# Antibody mutations against biotin carboxyl carrier protein

The target was the biotin carboxyl carrier protein of acetyl-CoA carboxylase from Pseudomonadota.

Target sequence: MLEVTAPFVGIFYRAPRPGAPPYIEVGSQVVEDTTIGIIEVMKLMNAVRAEARGTVVEILVADGAVVEYGQALVRISRGAQRG

Starting antibody Fv, with heavy (HC) and light (LC) chains each numbered sequentially: VH: QVQLVQSGAEVKKPGSSVKVSCKASGGTSDILIISWVRQAPGQGLEWMGWIILDFGITNYAQKFQGRVIITADESSNTAYMELNSLKSEDTAVYYCAKVRFPTYSDDPNANDDALDIWGQGTMVTVSS VL: DIVLTQTPLSLPVSLGDQASISCRSSQSLLYINGNTYLHWYLQKPGQSPKLLIYKVSNRASGVPDRFSGSGSGTDFTLKISRVEAEDLGVYFCSQSVQSPQFTFGAGTKLELK

Structure prediction before any mutation:
């Protein structure tokens, strides 16, 4: 079980804009460069990458919530055969 | 309660540099994002840039790109603004201000861009 | 850059008057998250600016309810229902929607007739 953590403080968004589909849902298959969300600070948008291959099992932070450095955002189950 | 205390007034010659400090004290568990704003005599406010103290992440207004350097010493909760190649037009009061950022108990829609606490200002005079 | 135009630049009043200050933006200040990032600051003579209103209509802590903000898109208004002596100074609107070019209006000086 791997956690994708916030690389710095900001506001976490699940989608690229209001009304757009989220980047990921529980059950999504991800690879290292898959965008899982955006962290915004001072109107600068920063994509957060999964940095691992696997299946999203939990999304720990609500859309629009403030996050801190190191806060877990998403849990990924590594499935060697489920890439 | 966060308080911002700035370094004292400075008189500089054209072509030199100035470095203004901004020390944050009180309420130190908050994440500190410091913005720098200046005000020429009898004029309005002009945004210069910002820094996230703990990470040294900065962004600068285009007008000051290449002339301003914003840094931090996180061990002392102090931000610094350095303005290079000074001109008489840079004569101004320089303010640091804390960007309001929501905490765990705050309204998540609280404005993370509003400047809710301001330093006392630092007069920088550039004259021949 | 987003230009903020304040009117009037000088607003003479008597104590007890209602005052109204306009800020018009060259572009919408509505951000993609649905919030509108227009703020108001008051700078009293010889003092640092102070946050008065954030995100159009929200009063900062300790700001009396005689101050109210309204507007949307590009047109915004700050109202003071009954001016007191402590309200005198320069009022600035500000936008924080367009990084890295956050901007301020030129200011409106509220002063006694």
């Amino acid at each position: 079980m791997l956690e994708v953590t916030a690389p710095f403080v900001g506001i976490f968004y699940r989608a690229p804009r209001p009304g757009a589909p989220p980047y990921i849902e529980v059950g999504s298959q991800v690879v290292e460069d898959t965008t899982i969300g955006i962290i915004e600070v001072m109107k600068l948008m920063n994509a957060v990458r999964a940095e691992a291959r696997g299946t999203v099992v939990e999304i720990l932070v609500a859309d629009g919530a403030v996050v801190e450095y190191g806060q877990a955002l998403v849990r990924i189950s590594r499935g060697a055969q489920r890439g | 309660q966060v308080q911002l205390v700035q370094s004292g007034a400075e008189v500089k010659k054209p072509g030199s540099s100035v470095k203004v400090s901004c020390k944050a004290s009180g309420g130190t568990s908050d994440i500190l994002i410091i913005s720098w704003v200046r005000q020429a005599p009898g004029q309005g406010l002009e945004w210069m840039g910002w820094i996230i103290l703990d990470f040294g992440i900065t962004n600068y207004a285009q007008k000051f790109q290449g002339r301003v350097i914003i840094t931090a010493d996180e061990s002392s909760n102090t931000a610094y603004m350095e303005l290079n190649s000074l001109k008489s037009e840079d004569t101004a009061v320089y303010y640091c201000a804390k960007v309001r950022f929501p905490t765990y108990s705050d309204d998540p829609n609280a404005n993370d861009d509003a400047l809710d606490i301001w330093g006392q200002g630092t007069m920088v005079t550039v004259s021949s | 850059d987003i230009v903020l135009t304040q009117t009037p630049l000088s607003l003479p009043v008597s104590l007890g008057d209602q005052a109204s200050i306009s800020c018009r933006s060259s572009q919408s200040l509505l951000y993609i998250n649905g919030n509108t990032y227009l703020h108001w600051y008051l700078q009293k003579p010889g003092q640092s600016p102070k946050l008065l209103i954030y995100k159009v209509s929200n009063r900062a802590s300790g700001v009396p309810d005689r101050f109210s903000g309204s507007g949307s898109g590009t047109d915004f208004t700050l109202k003071i229902s009954r001016v007191e002596a402590e309200d005198l100074g320069v009022y600035f609107c500000s936008q924080s929607v367009q990084s890295p070019q956050f901007t301020f209006g030129a200011g409106t000086k509220l002063e006694l007739k």

All structures and binding effects described here came from computer prediction, not from experiments.

## HC P102D and LC Y31M

HC Pro102 rested on target Val66, and LC Tyr31 lay against target Glu40 and Lys43. Replacing both gave a predicted loss. No reliable binding arrangement emerged, so neither mutation could be singled out.

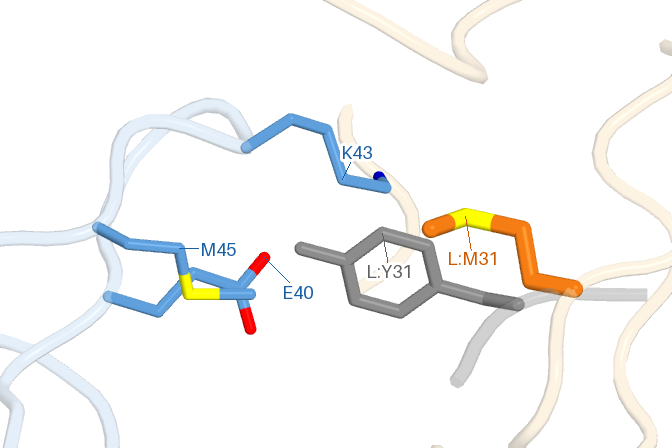
LC Y31M is shown near Glu40, Lys43 and Met45, with the old side chain gray, the new one orange and target residues blue. Only one of the repeated predictions is pictured each time, with dashes for its possible hydrogen bonds; the discussion ignores those that don't recur across predictions.

## HC I31E/F101N/D113F

HC Ile31 and Phe101 both touched target Val9, with Phe101 also reaching Gly10, while HC Asp113 formed a salt bridge to target Lys43. The outcome was a predicted loss, and the antibody's placement was uncertain. Polar side chains may have suited the nonpolar Val9 patch poorly.

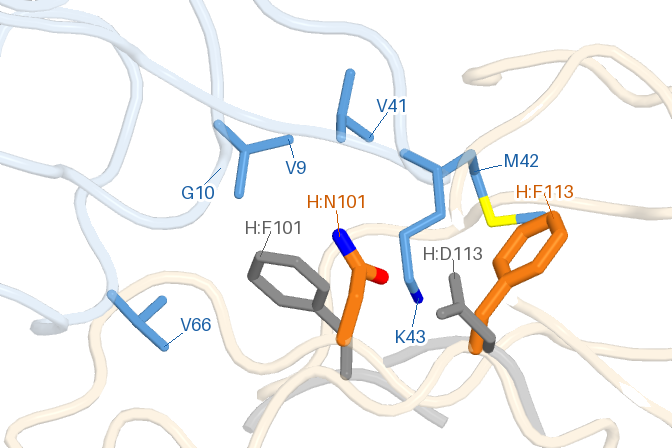
HC F101N/D113F is overlaid on the earlier pose, near target Val9, Gly10, Met42 and Lys43.

## HC I57M

HC Ile57, in CDR-H2, leaned on target Phe8. Methionine brought a predicted gain, and this became the working design. It kept the Phe8 contact, now shared with HC Ile52, while HC Leu32 replaced Ile31 against target Val9. The flexible, unbranched side chain perhaps let these loops settle more comfortably.

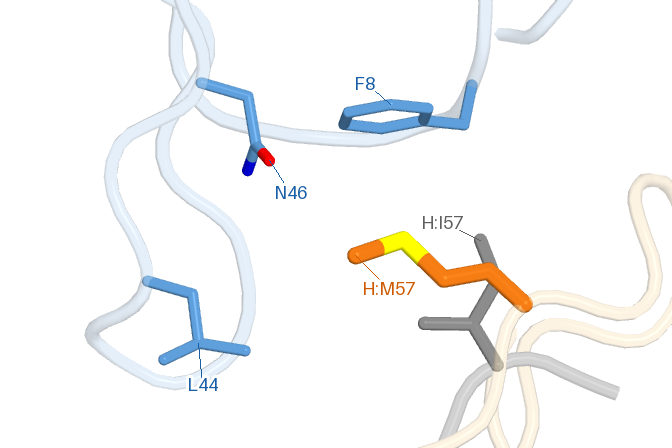
HC I57M is shown with target Phe8, Leu44 and Asn46.

## HC D113Y and LC I32P

In the working design, HC Asp113 touched target Met42 as well as pairing with Lys43, and LC Ile32 met target Pro18. A large predicted loss followed, with no trustworthy pose. The salt bridge was no longer possible, and proline may also have distorted CDR-L1.

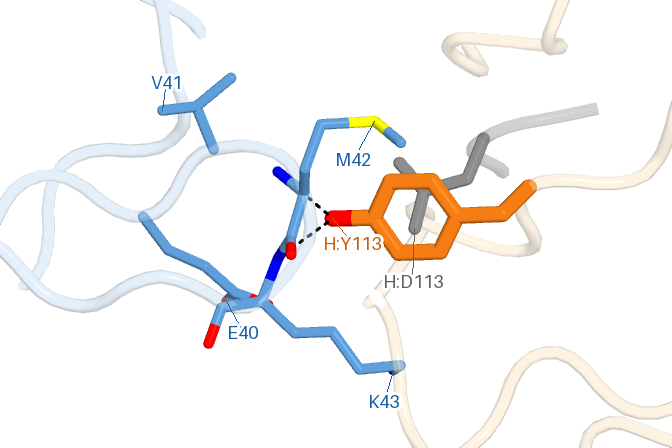
HC D113Y is shown beside target Glu40, Met42 and Lys43.

## HC I33R/V99D and LC Y31E

HC Ile33 and Val99 flanked target Met42, with Ile33 also touching Val9, and LC Tyr31 hydrogen-bonded to target Glu40. Charging all three produced a large predicted loss. The model could not place the complex confidently, but burying charges around a methionine and facing one glutamate with another were both plausible costs.

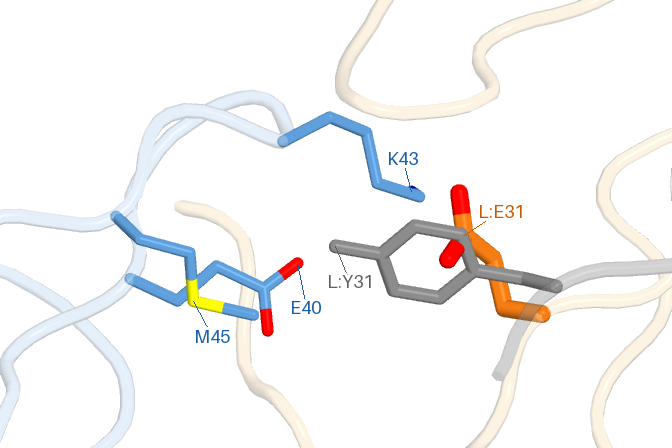
LC Y31E is overlaid on the earlier pose, near target Glu40, Lys43 and Met45.

## HC D113Y

Here only HC Asp113, the neighbor of target Met42 and Lys43, changed. This was a predicted loss, again without a dependable pose. In these surroundings, tyrosine apparently could not make up for the salt bridge.

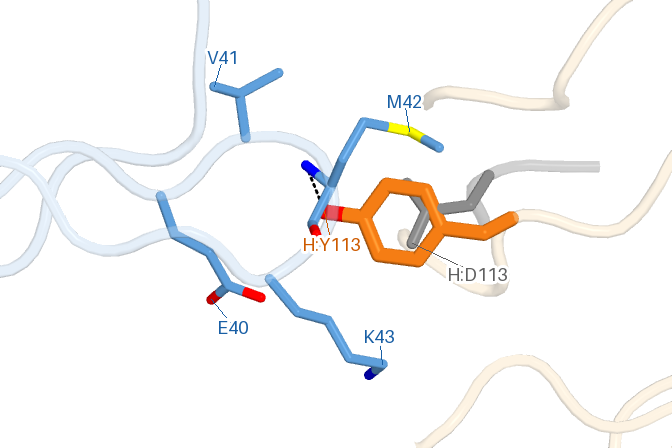
HC D113Y is drawn with target Glu40, Val41, Met42 and Lys43.

## HC D113Y and LC S96F/V97A

The same HC mutation came with two in CDR-L3, where LC Ser96 made a backbone hydrogen bond with target Lys43 and LC Val97 grazed it. Together they yielded a predicted gain and became the working design.

HC Tyr113 and LC Phe96 both packed against target Met42 and Lys43, LC Ala97 remained peripheral, and LC Pro100 reached target Leu44. Lysine has a long hydrocarbon stem, so the two rings plausibly enclosed it together with the methionine. The tyrosine had been a predicted loss alone, so the light-chain mutations mattered, though their separate shares were unknown.

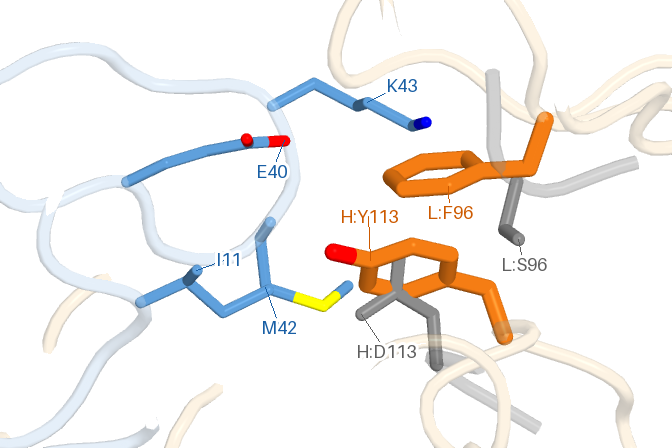
HC D113Y and LC S96F are shown with target Ile11, Glu40, Met42 and Lys43.

## HC F55K/N111D and LC Y31F

HC Phe55 covered target Phe8 and Val9, HC Asn111 skimmed target Ile11 and Val66, and LC Tyr31 still bonded to target Glu40. The predicted loss was large. HC Lys55 lay against Phe8 and Tyr69, HC Asp111 came close to Glu40, and LC Phe31 added a Met45 contact but lacked the hydrogen-bonding hydroxyl. That missing bond and repulsion between the acids were both likely contributors.

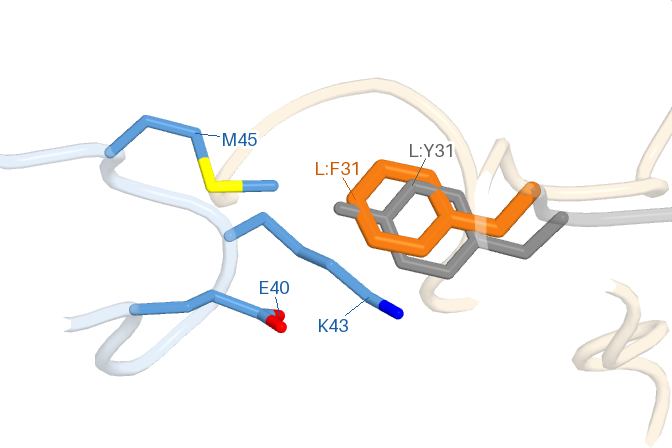
LC Y31F is shown beside target Glu40, Lys43 and Met45.

## HC F101H/N111I

In CDR-H3, Phe101 now lay on target Gly10 and Ile11, which HC Asn111 only brushed. This pair delivered a predicted gain and was carried forward as the working design. HC Ile111 packed on Ile11, HC Thr103 picked up target Val9, and HC His101 made only glancing contact with target Val41 and Met42. The pairing of two isoleucines offered a reasonable explanation, although neither mutation was tried alone.

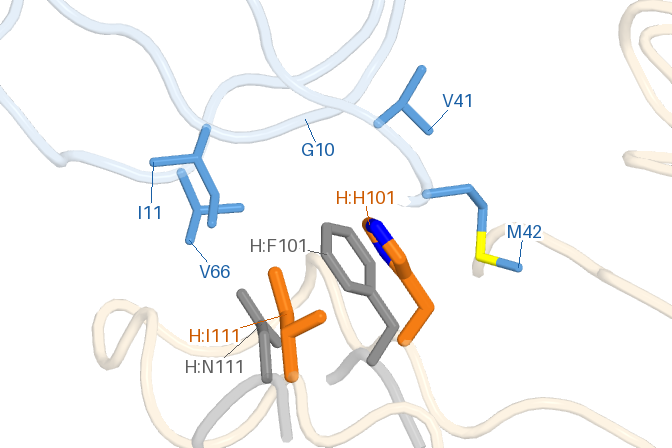
HC F101H/N111I is shown with target Gly10, Ile11, Val41, Met42 and Val66.

## HC M57I/T103D/Y113H

By now HC Met57 touched target Val41, HC Thr103 touched Val9, and HC Tyr113 covered Met42 and Lys43. Changing them led to a large predicted loss and left the pose unresolved. An acid beside Val9 and a smaller, more polar ring beside Met42 may each have weakened the packing.

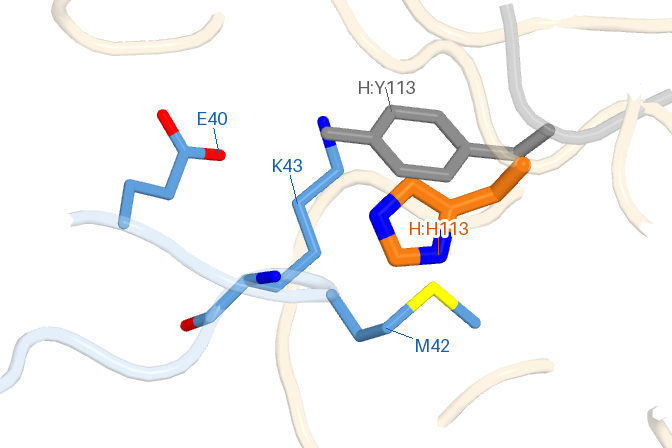
HC Y113H is shown near target Glu40, Met42 and Lys43.

## HC P102I and LC F96N/S99D

HC Pro102 was at the fringe of target Val66 and LC Ser99 at the fringe of Lys43, whereas LC Phe96 sat against Met42 and Lys43. The design suffered a large predicted loss. The two fringe positions stayed marginal, and LC Asn96 offered only a backbone hydrogen bond with Lys43. Removing the aromatic ring was the likeliest cause.

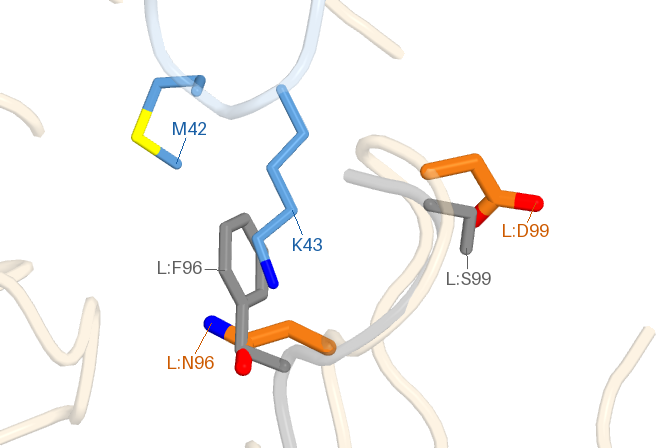
LC F96N/S99D is shown with target Met42 and Lys43.

## HC Y113D and LC F96S/A97V

These mutations restored the starting residues where HC Tyr113 and LC Phe96 enclosed target Met42 and Lys43, and where LC Ala97 now made a backbone hydrogen bond with Lys43. The result was a large predicted loss. The HC Asp113 salt bridge and LC Ser96 backbone bond returned, while LC Val97 hardly reached the lysine. The aromatic enclosure seemed to be worth more than those polar contacts.

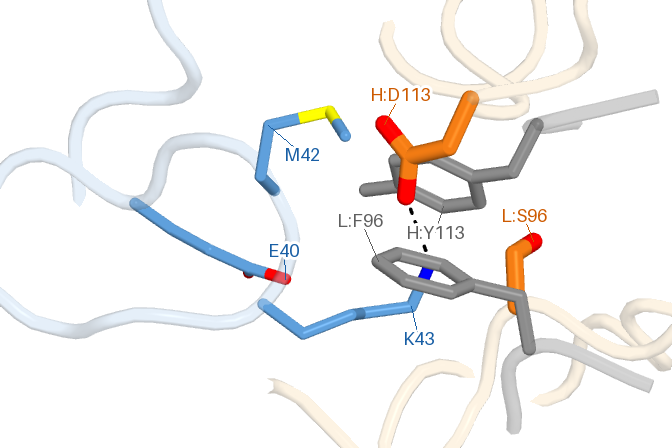
HC Y113D and LC F96S are shown with target Glu40, Met42 and Lys43.

## LC Y31D

LC Tyr31 packed along target Glu40 and Lys43 and hydrogen-bonded to the glutamate. Aspartate there meant a predicted loss. It did form a salt bridge with Lys43, but that apparently could not replace a ring and hydroxyl engaging both residues.

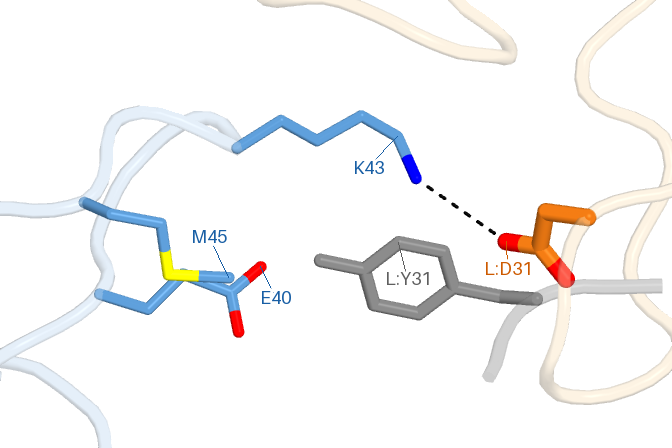
LC Y31D is shown beside target Glu40, Lys43 and Met45.

## LC P100M

LC Pro100, in CDR-L3, nestled against target Lys43 and Leu44. This single mutation caused a large predicted loss. Methionine kept both contacts, but HC Trp50 lost its hold on Leu44. The longer side chain may have crowded that spot, or the loop may have needed proline's rigidity.

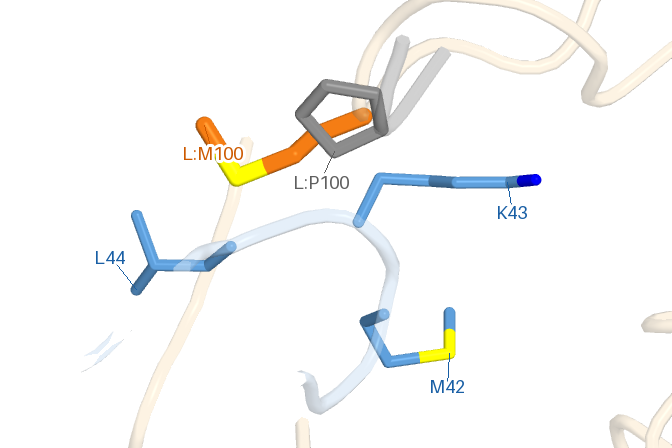
LC P100M is shown with target Met42, Lys43 and Leu44.

## LC A97E

LC Ala97 engaged target Lys43 through a backbone hydrogen bond. With glutamate came a predicted loss. The bond survived but no salt bridge formed, and LC Tyr31 no longer packed on target Glu40, nor LC Pro100 on Lys43. The larger, charged residue probably disturbed its neighbors.

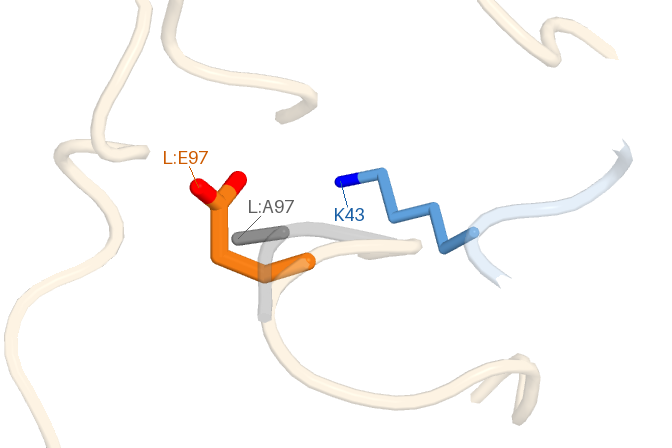
LC A97E is shown next to target Lys43.

## LC Y31W/F102M

LC Tyr31 bridged target Glu40 and Lys43, and LC Phe102 pressed on target Met42. Exchanging both registered as a predicted loss. LC Trp31 touched Lys43 and Met45 but gave up Glu40, while LC Met102 scarcely reached Met42. Either change could have been responsible.

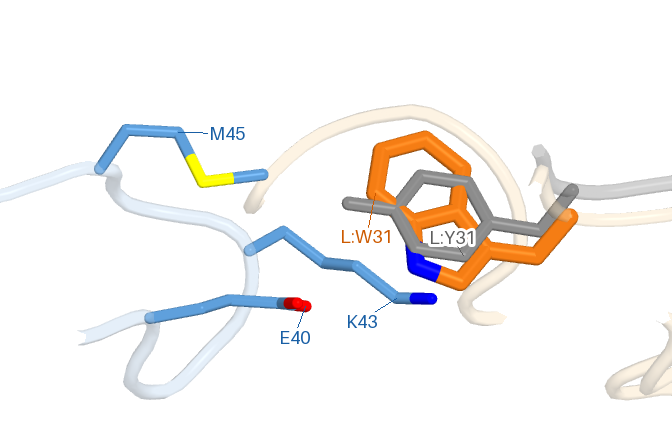
LC Y31W is shown with target Glu40, Lys43 and Met45.

## LC S99N

LC Ser99 had only slight contact with target Lys43. Asparagine left predicted binding about the same, and the working design stayed. The new residue was just as peripheral, which probably explained the tolerance.

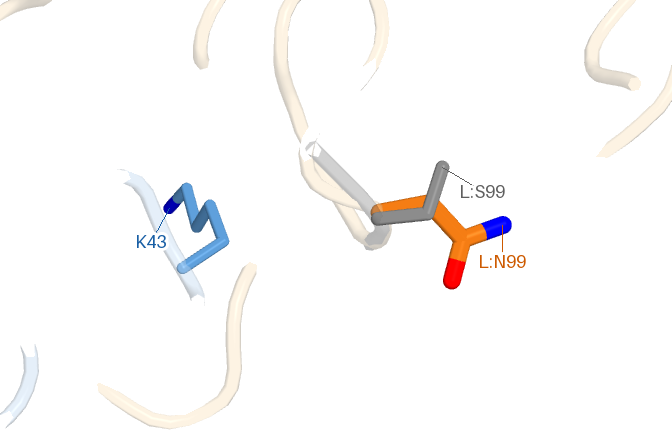
LC S99N is shown near target Lys43.

## LC S99E

The same serine, at the edge of target Lys43, became glutamate. There was no clear predicted gain or loss, so serine was retained. The acid remained marginal and formed no salt bridge.

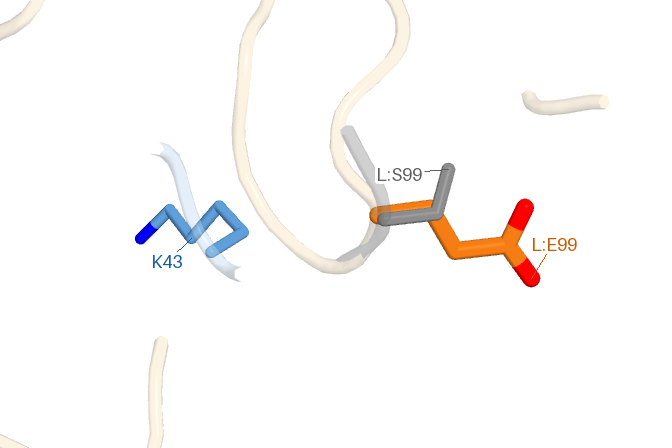
LC S99E is shown near target Lys43.

## The final design

The best design carried HC I57M/F101H/N111I/D113Y and LC S96F/V97A. It showed a large predicted gain over the start, with moderate confidence in the modelled interface.

Final sequence: VH: QVQLVQSGAEVKKPGSSVKVSCKASGGTSDILIISWVRQAPGQGLEWMGWIILDFGMTNYAQKFQGRVIITADESSNTAYMELNSLKSEDTAVYYCAKVRHPTYSDDPNAIDYALDIWGQGTMVTVSS VL: DIVLTQTPLSLPVSLGDQASISCRSSQSLLYINGNTYLHWYLQKPGQSPKLLIYKVSNRASGVPDRFSGSGSGTDFTLKISRVEAEDLGVYFCSQFAQSPQFTFGAGTKLELK

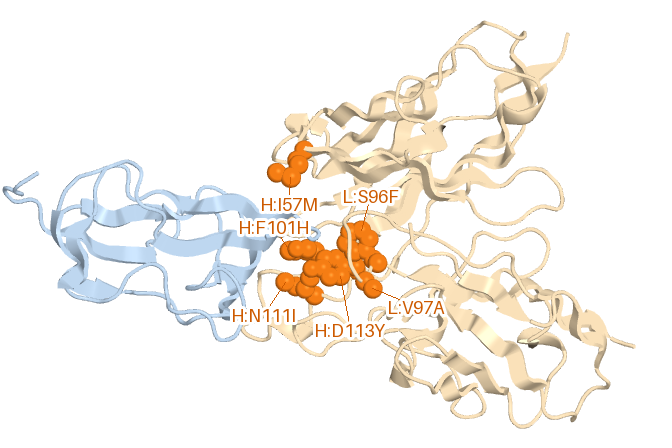
The whole final complex is shown with the target pale blue, the antibody pale orange and the side chains that differ from the start as orange spheres.

## What this target wants from a binder

Above all, the predictions favored hydrophobic and aromatic enclosure of target Met42, Lys43 and Leu44. HC Ile33, Trp50, Ile52 and Val99, with LC Phe102, surrounded the methionine. HC Tyr113 and LC Phe96, introduced together with the small LC Ala97, covered both Met42 and Lys43. At the edge, the model preferred LC Pro100 against Leu44 and LC Tyr31, whose ring could pack on Lys43 while its hydroxyl reached Glu40.

On the neighboring target surface, the favored designs offered largely nonpolar partners: HC Phe55 for Phe8, Ile31 and Thr103 for Val9, Pro108 and Ile111 for Ile11, and Met57 for Val41. LC Ser99 tolerated other polar residues.

The predictions argued against placing charges on these nonpolar patches, putting acids near Glu40, and trading aromatic packing for a salt bridge to Lys43.